# Redesigning a nanobody against a DUF7803 domain-containing protein

The target is a DUF7803 domain-containing protein from Pentapetalae, or possibly one domain of it.

Target sequence: MPLDLAKERASQLESETTTLDRRLILASGIEGAEGFRQRWSLHGRLTDTKKRLEALKQGLENRKNKDNITASIKALTTRKWFFW

Starting nanobody (numbered sequentially, not by an antibody scheme): EVQLLESGGGLVQAGDSLRLSCAASGRTDSILAVGWFRQAPGKEREFVAAIDFRDGTLYYADSVKGRFTISRDNAKNTVYLQMNSLKPEDTAIYYCAAKVLVFNPRRGVYEIDEYWGQGTQVTVSS

Predicted structure:
């Protein structure tokens, strides 16, 4: 997944988490089986959304660390050439 | 970390009864609720009945009220769905699912995870 797409996807998941939290508050005001069914579904979606967001954030952090290592290797290689 | 196993499905005639079982194993002390869901061919999965383990409250879809009864046997870690007066419309794969409270040590918080059984077929012929 391209880096820009991953960042946009993470932002979408953060917004979705906020929306699901609000819907849970509204659903807790609904009694009976319909309220229970809505809370069941919303908790499932919220858990899935949070897990996907966690995985994307870990992937973005791993890419940041890889880019830093690559930049350090380039800097060391360039310095070697100049010390010749 | 919770496994669910449904049993009790089969082929019956309209008006018959069946009892489904959902046997839970693993960390069953963390189960918050168990629900029965069903999916008929070509239709979306729908809620059937549930029991809230915290206060014992029972929930039923309107289509099954008065015909189906959900119950729990804590000693056997099993939830039952007694299905009476079965109709052809009740034909579906029946799933049990559990909401389970799980501690996430990486985030230092409790989360609610969802576990599903593999389902049991109920077929009601006219």

All structures and binding effects here are model predictions, and experiments might show something different.

## Step 1: Y59->E

Y59->E in the binder's CDR2 is predicted to diminish binding. The tyrosine lies against target G32, A33 and F36, whereas the glutamate variant finds no reliable pose. A smaller, charged side chain probably suits this nonpolar patch poorly. The starting design remains the parent.

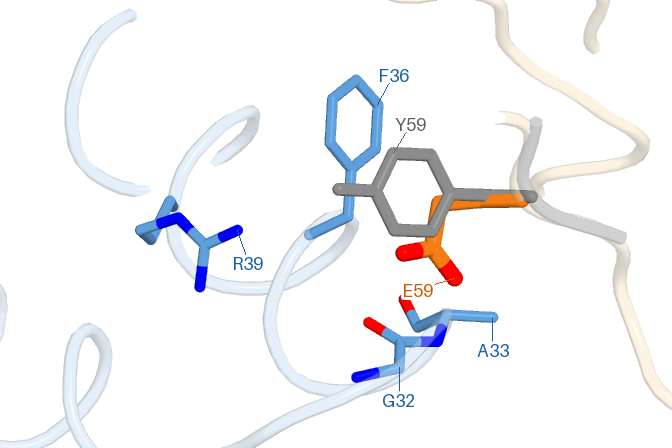
Y59->E laid onto the parent's pose near target G32, A33, F36 and R39, with the old side chain gray, the new one orange and target residues blue. Throughout, dashed lines are the polar contacts of just the one model drawn; a bond that most other predictions lack is treated as absent in the text.

## Step 2: A33->P

With A33->P in CDR1, the nanobody is a better predicted binder. Alanine contacts only target F36, while proline also reaches W40 and W84. Its ring offers more nonpolar surface to these aromatics and may also steady the loop. This variant becomes the parent.

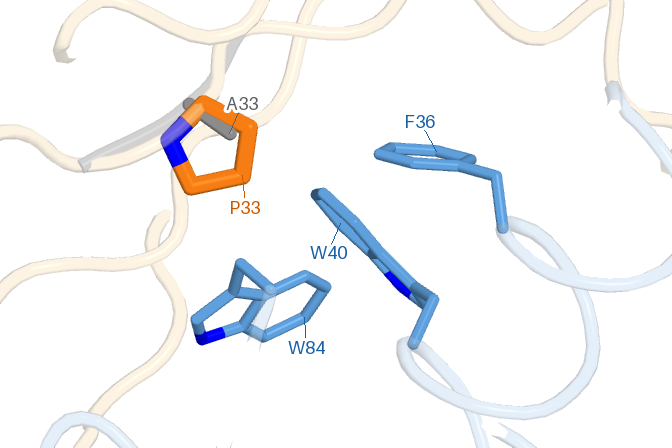
A33->P with target F36, W40 and W84, the old binder laid onto the new pose.

## Step 3: L32->Y

L32->Y in CDR1 is strongly disfavored by the calculation. Leucine only grazes target W84, and with tyrosine the complex cannot be placed reliably. So slight a contact does not explain the loss, though the larger ring may crowd the site. L32 stays.

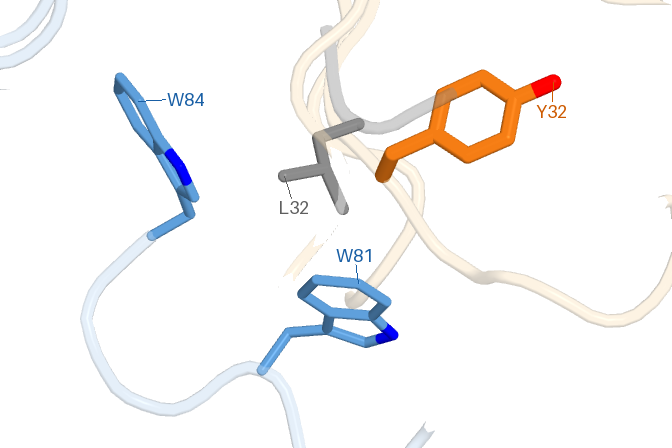
L32->Y beside target W81 and W84.

## Step 4: V109->R and D113->Y

Together, V109->R and D113->Y in CDR3 give a much poorer predicted binder. In the parent, V109 brushes target L76 and D113 forms a salt bridge with target K51. The variant has no dependable pose. Removing an acid while adding a base may be costly near that lysine, but the two effects cannot be separated. Both changes are dropped.

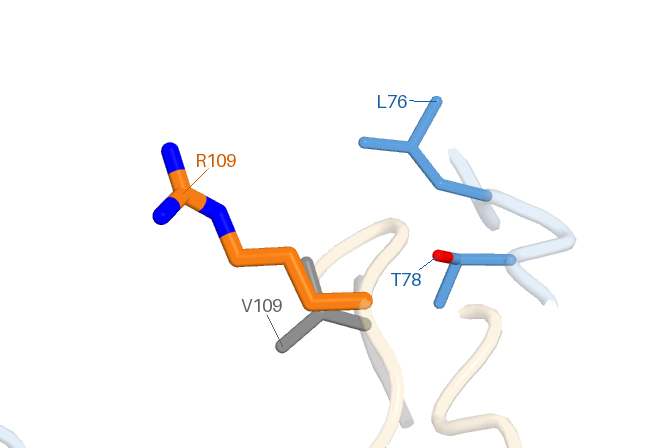
V109->R laid onto the parent's pose near target L76 and T78.

## Step 5: Y59->R

Y59->R is predicted to diminish binding sharply. In this parent, the CDR2 tyrosine covers target G32, A33 and F36 and also hydrogen-bonds to R39. The arginine variant yields no convincing complex, plausibly because it gives up the aromatic ring and brings positive charge toward target R39. The parent is unchanged.

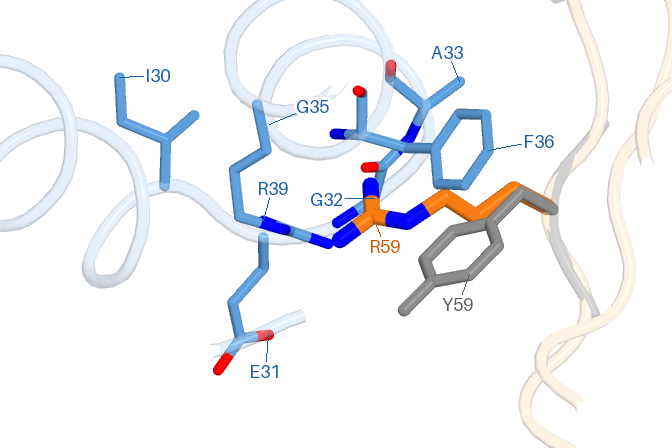
Y59->R laid onto the parent's pose among target residues including G32, A33, F36 and R39.

## Step 6: Y59->W

The calculation strongly disfavors Y59->W. Tryptophan is still aromatic, yet the well-defined pose is lost. It is bulkier than tyrosine and lacks the hydroxyl available to target R39, so the site seems to depend on shape as well as aromatic character. Y59 is kept.

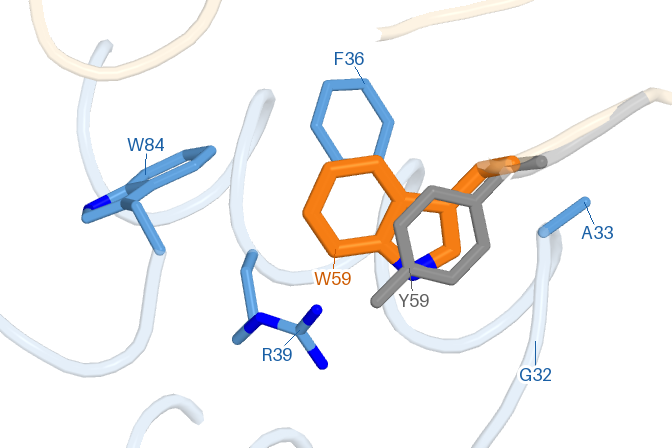
Y59->W with target G32, A33, F36, R39 and W84.

## Step 7: D52->N and V109->F

D52->N in CDR2 and V109->F in CDR3 are predicted to boost binding greatly. D52 hardly meets target W84, but N52 hydrogen-bonds to its backbone, helped perhaps by the amide's ability to donate a hydrogen bond. F109 trades valine's glancing contact with target L76 for packing against T70 and K74, whose hydrocarbon portions can support a ring.

The pose also shifts. Binder L32 settles against target K80 and W84, and binder K99 hydrogen-bonds to target H43. Meanwhile, the binder loses R107's packing on target E54, I112's backbone bond to target T47 and D113's salt bridge with target K51. Neither change can take the credit alone, and both enter the new parent.

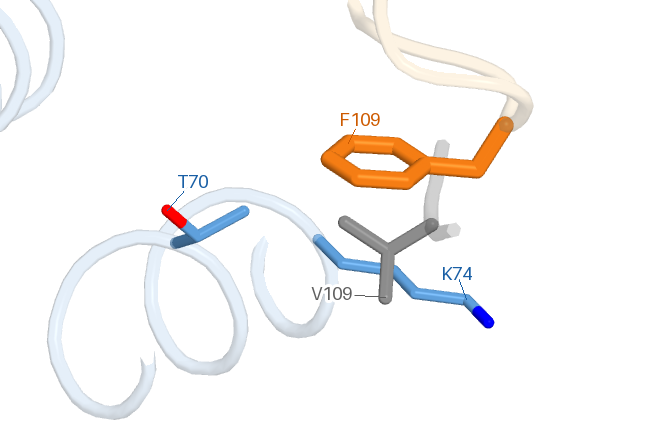
V109->F with target T70 and K74, the old binder laid onto the new pose.

## Step 8: P33->V and Y59->L

Combining P33->V in CDR1 with Y59->L in CDR2 makes a far poorer predicted binder. V33 keeps target F36 and W84 but loses W40, and L59 keeps target G32 and F36 but loses A33. Other contacts come and go, with binder F47 reaching target A33 and binder L32 leaving target W84. Both replacements are hydrophobic, which suggests that hydrophobicity alone is not enough here. Neither is retained.

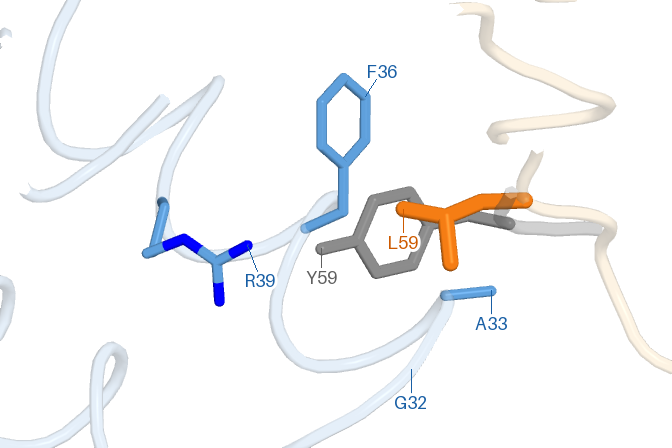
Y59->L with target G32, A33, F36 and R39.

## Step 9: L32->T, F109->N, I112->P and E114->S

L32->T in CDR1, with F109->N, I112->P and E114->S in CDR3, is heavily disfavored by the calculation. In the parent, L32 rests on target K80 and W84, F109 on T70 and K74, I112 on H43, T77 and K80, and E114 on W40. No reliable pose survives. The replacements likely strip away too much packing surface, and proline also restricts the backbone. The parent stands.

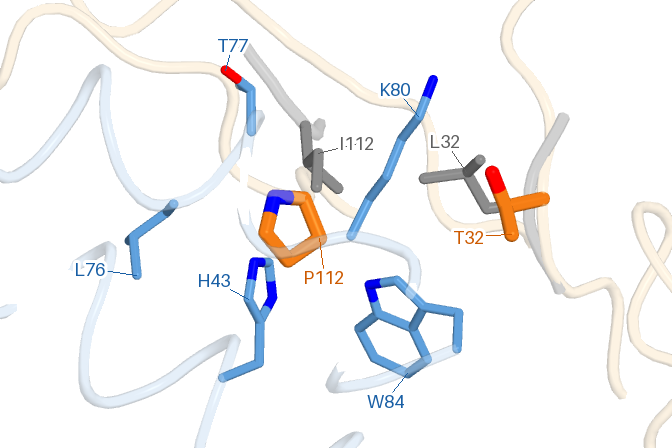
I112->P and L32->T laid onto the parent's pose near target H43, L76, T77, K80 and W84.

## Step 10: G35->S, L58->T, L101->E and Y110->H

The set G35->S, L58->T, L101->E and Y110->H is favored by the calculation. In CDR1, S35 rests against target W40, which glycine scarcely reaches. CDR2 position 58 has no lasting target contact before or after. In CDR3, E101 keeps leucine's contact with target T77 and adds packing and a salt bridge with K80, while H110 turns a faint contact with T77 into a backbone hydrogen bond.

Binder I112 also gains a backbone bond to target T77, and binder D113 recovers its salt bridge with target K51. Better charge pairing and backbone bonding plausibly contribute, although no change is tested alone. The whole set passes into the new parent.

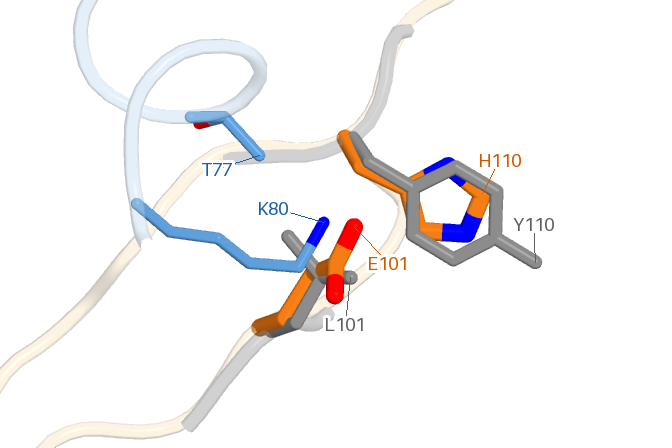
L101->E and Y110->H with target T77 and K80.

## Step 11: E101->L and F109->R

Predicted binding falls steeply with E101->L and F109->R in CDR3. L101 lies against target K80 and W81 but gives up the salt bridge and the T77 contact. R109 leaves target T70 and K74 to pair with E54. Binder L32 also loses target K80, and binder N52 loses target W84. The new charge pair apparently cannot make up for these losses, and the parent is kept.

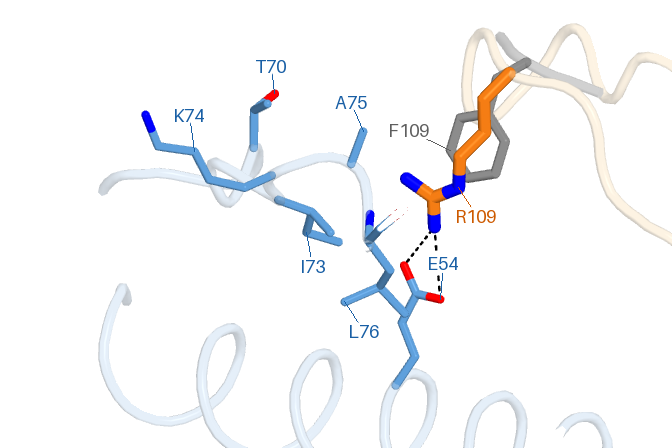
F109->R among target residues including E54, T70, I73 and K74.

## Step 12: S35->A, R54->N, A98->I and F109->L

S35->A, R54->N, A98->I and F109->L produce a poorer predicted binder. In CDR1, A35 keeps target W40 and adds F36. In CDR2, R54 lies along target W81 and hydrogen-bonds to the W84 backbone, whereas the shorter N54 only skims W84. In CDR3, position 98 remains marginal to target W40, and L109 holds target K74 but loses T70. Binder K99's bond to target H43 also disappears. Reduced reach at 54 and 109 may contribute, and the set is discarded.

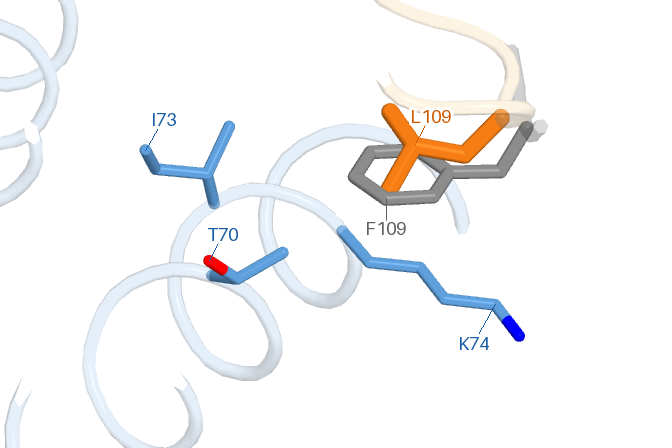
F109->L with target T70, I73 and K74.

## Step 13: F109->R and H110->Y

The CDR3 pair F109->R and H110->Y is predicted to diminish binding. This time R109 lies against target T70 and I73, losing K74. Y110 preserves the backbone bond to target T77, so that bond does not require histidine. Binder I112 loses its own bond to T77 while gaining contact with target K80. Arginine may be an inferior partner for this lysine-bearing patch, though it is never tested alone. The parent carries on.

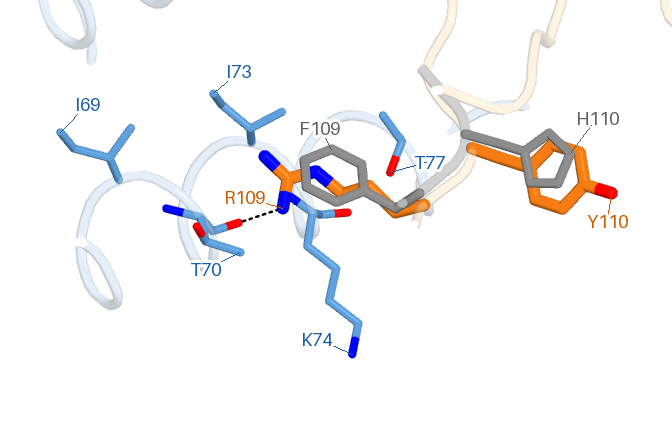
F109->R and H110->Y with target I69, T70, I73, K74 and T77.

## Step 14: A97->V

A97->V, at the base of CDR3, gives a much poorer predicted binder. Alanine sits against target W40, and with valine no trustworthy pose emerges. The likely reason is that a branched side chain fits badly in the space beside the tryptophan. A97 stays.

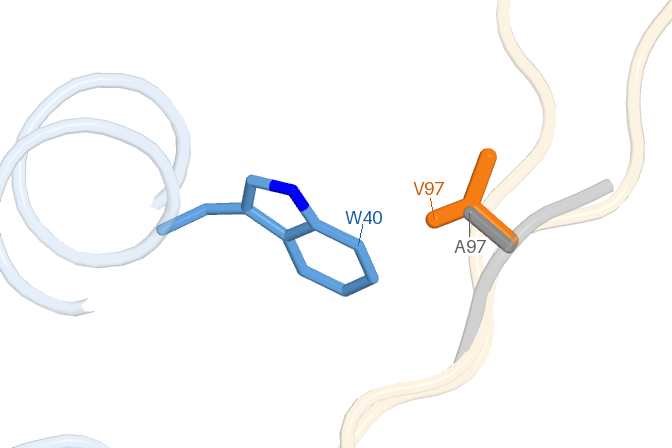
A97->V laid onto the parent's pose beside target W40.

## Step 15: N52->Q, A97->T, F109->I and I112->L

N52->Q in CDR2, with A97->T, F109->I and I112->L in CDR3, is predicted to diminish binding substantially. Q52 moves from target W84 to F36, and I109 from target T70 and K74 to T78. L112 keeps target H43 but exchanges T77, including the backbone bond, for W81 and W84. T97 still touches target W40, though it is branched like valine. Binder L32 loses target K80 and W84 as well. Modest chemical changes thus appear to add up to a broad rearrangement, and none is adopted.

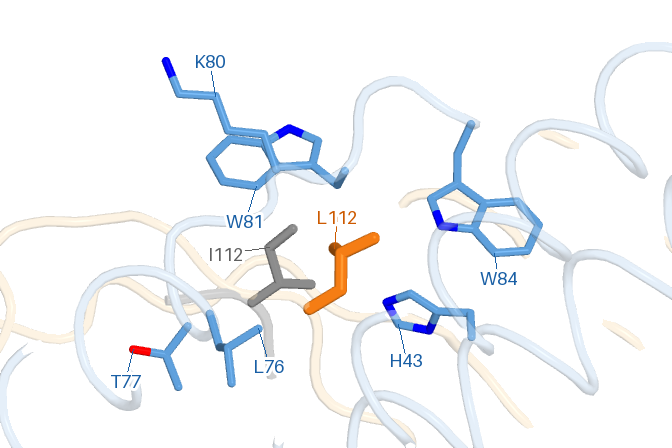
I112->L with target H43, L76, T77, K80, W81 and W84.

## Step 16: A50->M, F109->Y, H110->T and E111->S

The calculation strongly disfavors A50->M in CDR2 combined with F109->Y, H110->T and E111->S in CDR3. In the parent, A50 meets target F36, F109 rests on T70 and K74, H110 bonds through its backbone to T77, and E111 pairs with K51. The variant has no settled pose. Methionine may crowd target F36, and serine cannot form the salt bridge, but the cause is not isolated. The parent is retained.

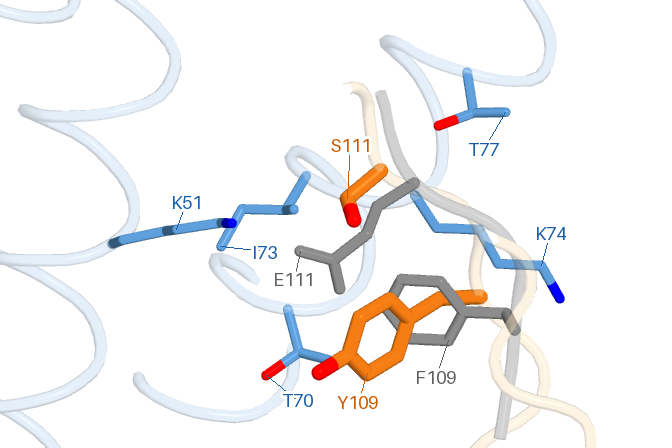
F109->Y and E111->S laid onto the parent's pose near target K51, T70, I73, K74 and T77.

## Step 17: P33->D

P33->D in CDR1 leaves a far poorer predicted binder. Proline nestles among target F36, W40 and W84, while the aspartate variant cannot be positioned with confidence. Burying a carboxylate among aromatic rings probably costs hydration without supplying a charged partner. P33 is kept.

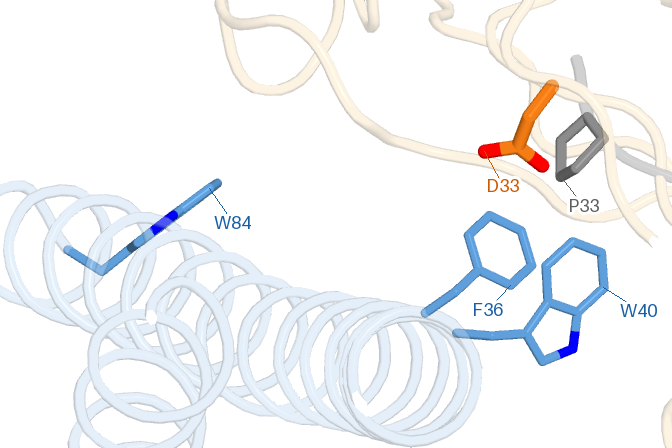
P33->D with target F36, W40 and W84.

## The resulting design

The best design is the one from step 10, carrying A33->P, G35->S, D52->N, L58->T, L101->E, V109->F and Y110->H. It is a far better predicted binder than the starting nanobody, and its interface is modelled with confidence.

Final sequence: EVQLLESGGGLVQAGDSLRLSCAASGRTDSILPVSWFRQAPGKEREFVAAINFRDGTTYYADSVKGRFTISRDNAKNTVYLQMNSLKPEDTAIYYCAAKVEVFNPRRGFHEIDEYWGQGTQVTVSS

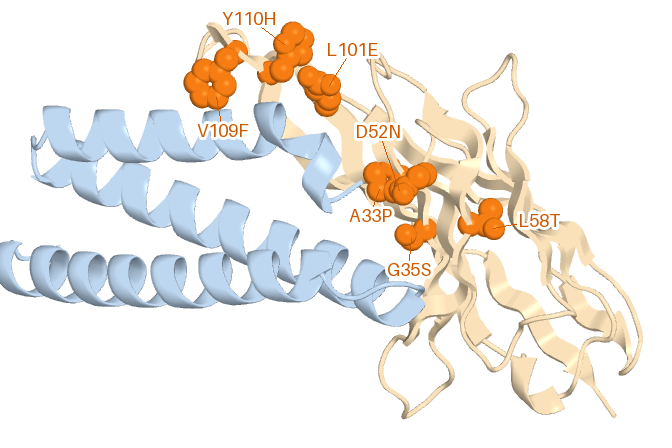
The whole final complex, with the target pale blue, the binder pale orange and side chains that differ from the start shown as orange spheres.

## What this target wants from a binder

The predictions favor a close fit around target F36, W40 and W84. Binder P33 touches all of them, with small residues at 35, 50 and 97 and framework F37 and F47 packing nearby. Tyrosine is preferred at binder position 59, over target G32, A33 and F36. Binder L32, N52 and R54 line the target's K80, W81 and W84, and binder K99 hydrogen-bonds to target H43 and the W40 backbone.

Along CDR3, the favored design pairs acids with lysines: binder E101 with target K80, and binder E111 and D113 with target K51. Binder F109 covers target T70 and K74, while the backbones of binder H110 and I112 bond to target T77. Support for these choices comes from combined changes, so their individual value is less certain.

In the binder, the calculation disfavors aspartate at 33, tyrosine at 32, valine at 97, and glutamate, arginine or tryptophan at 59. Combinations that replace F109 or remove the CDR3 acids paired with target lysines also fare poorly.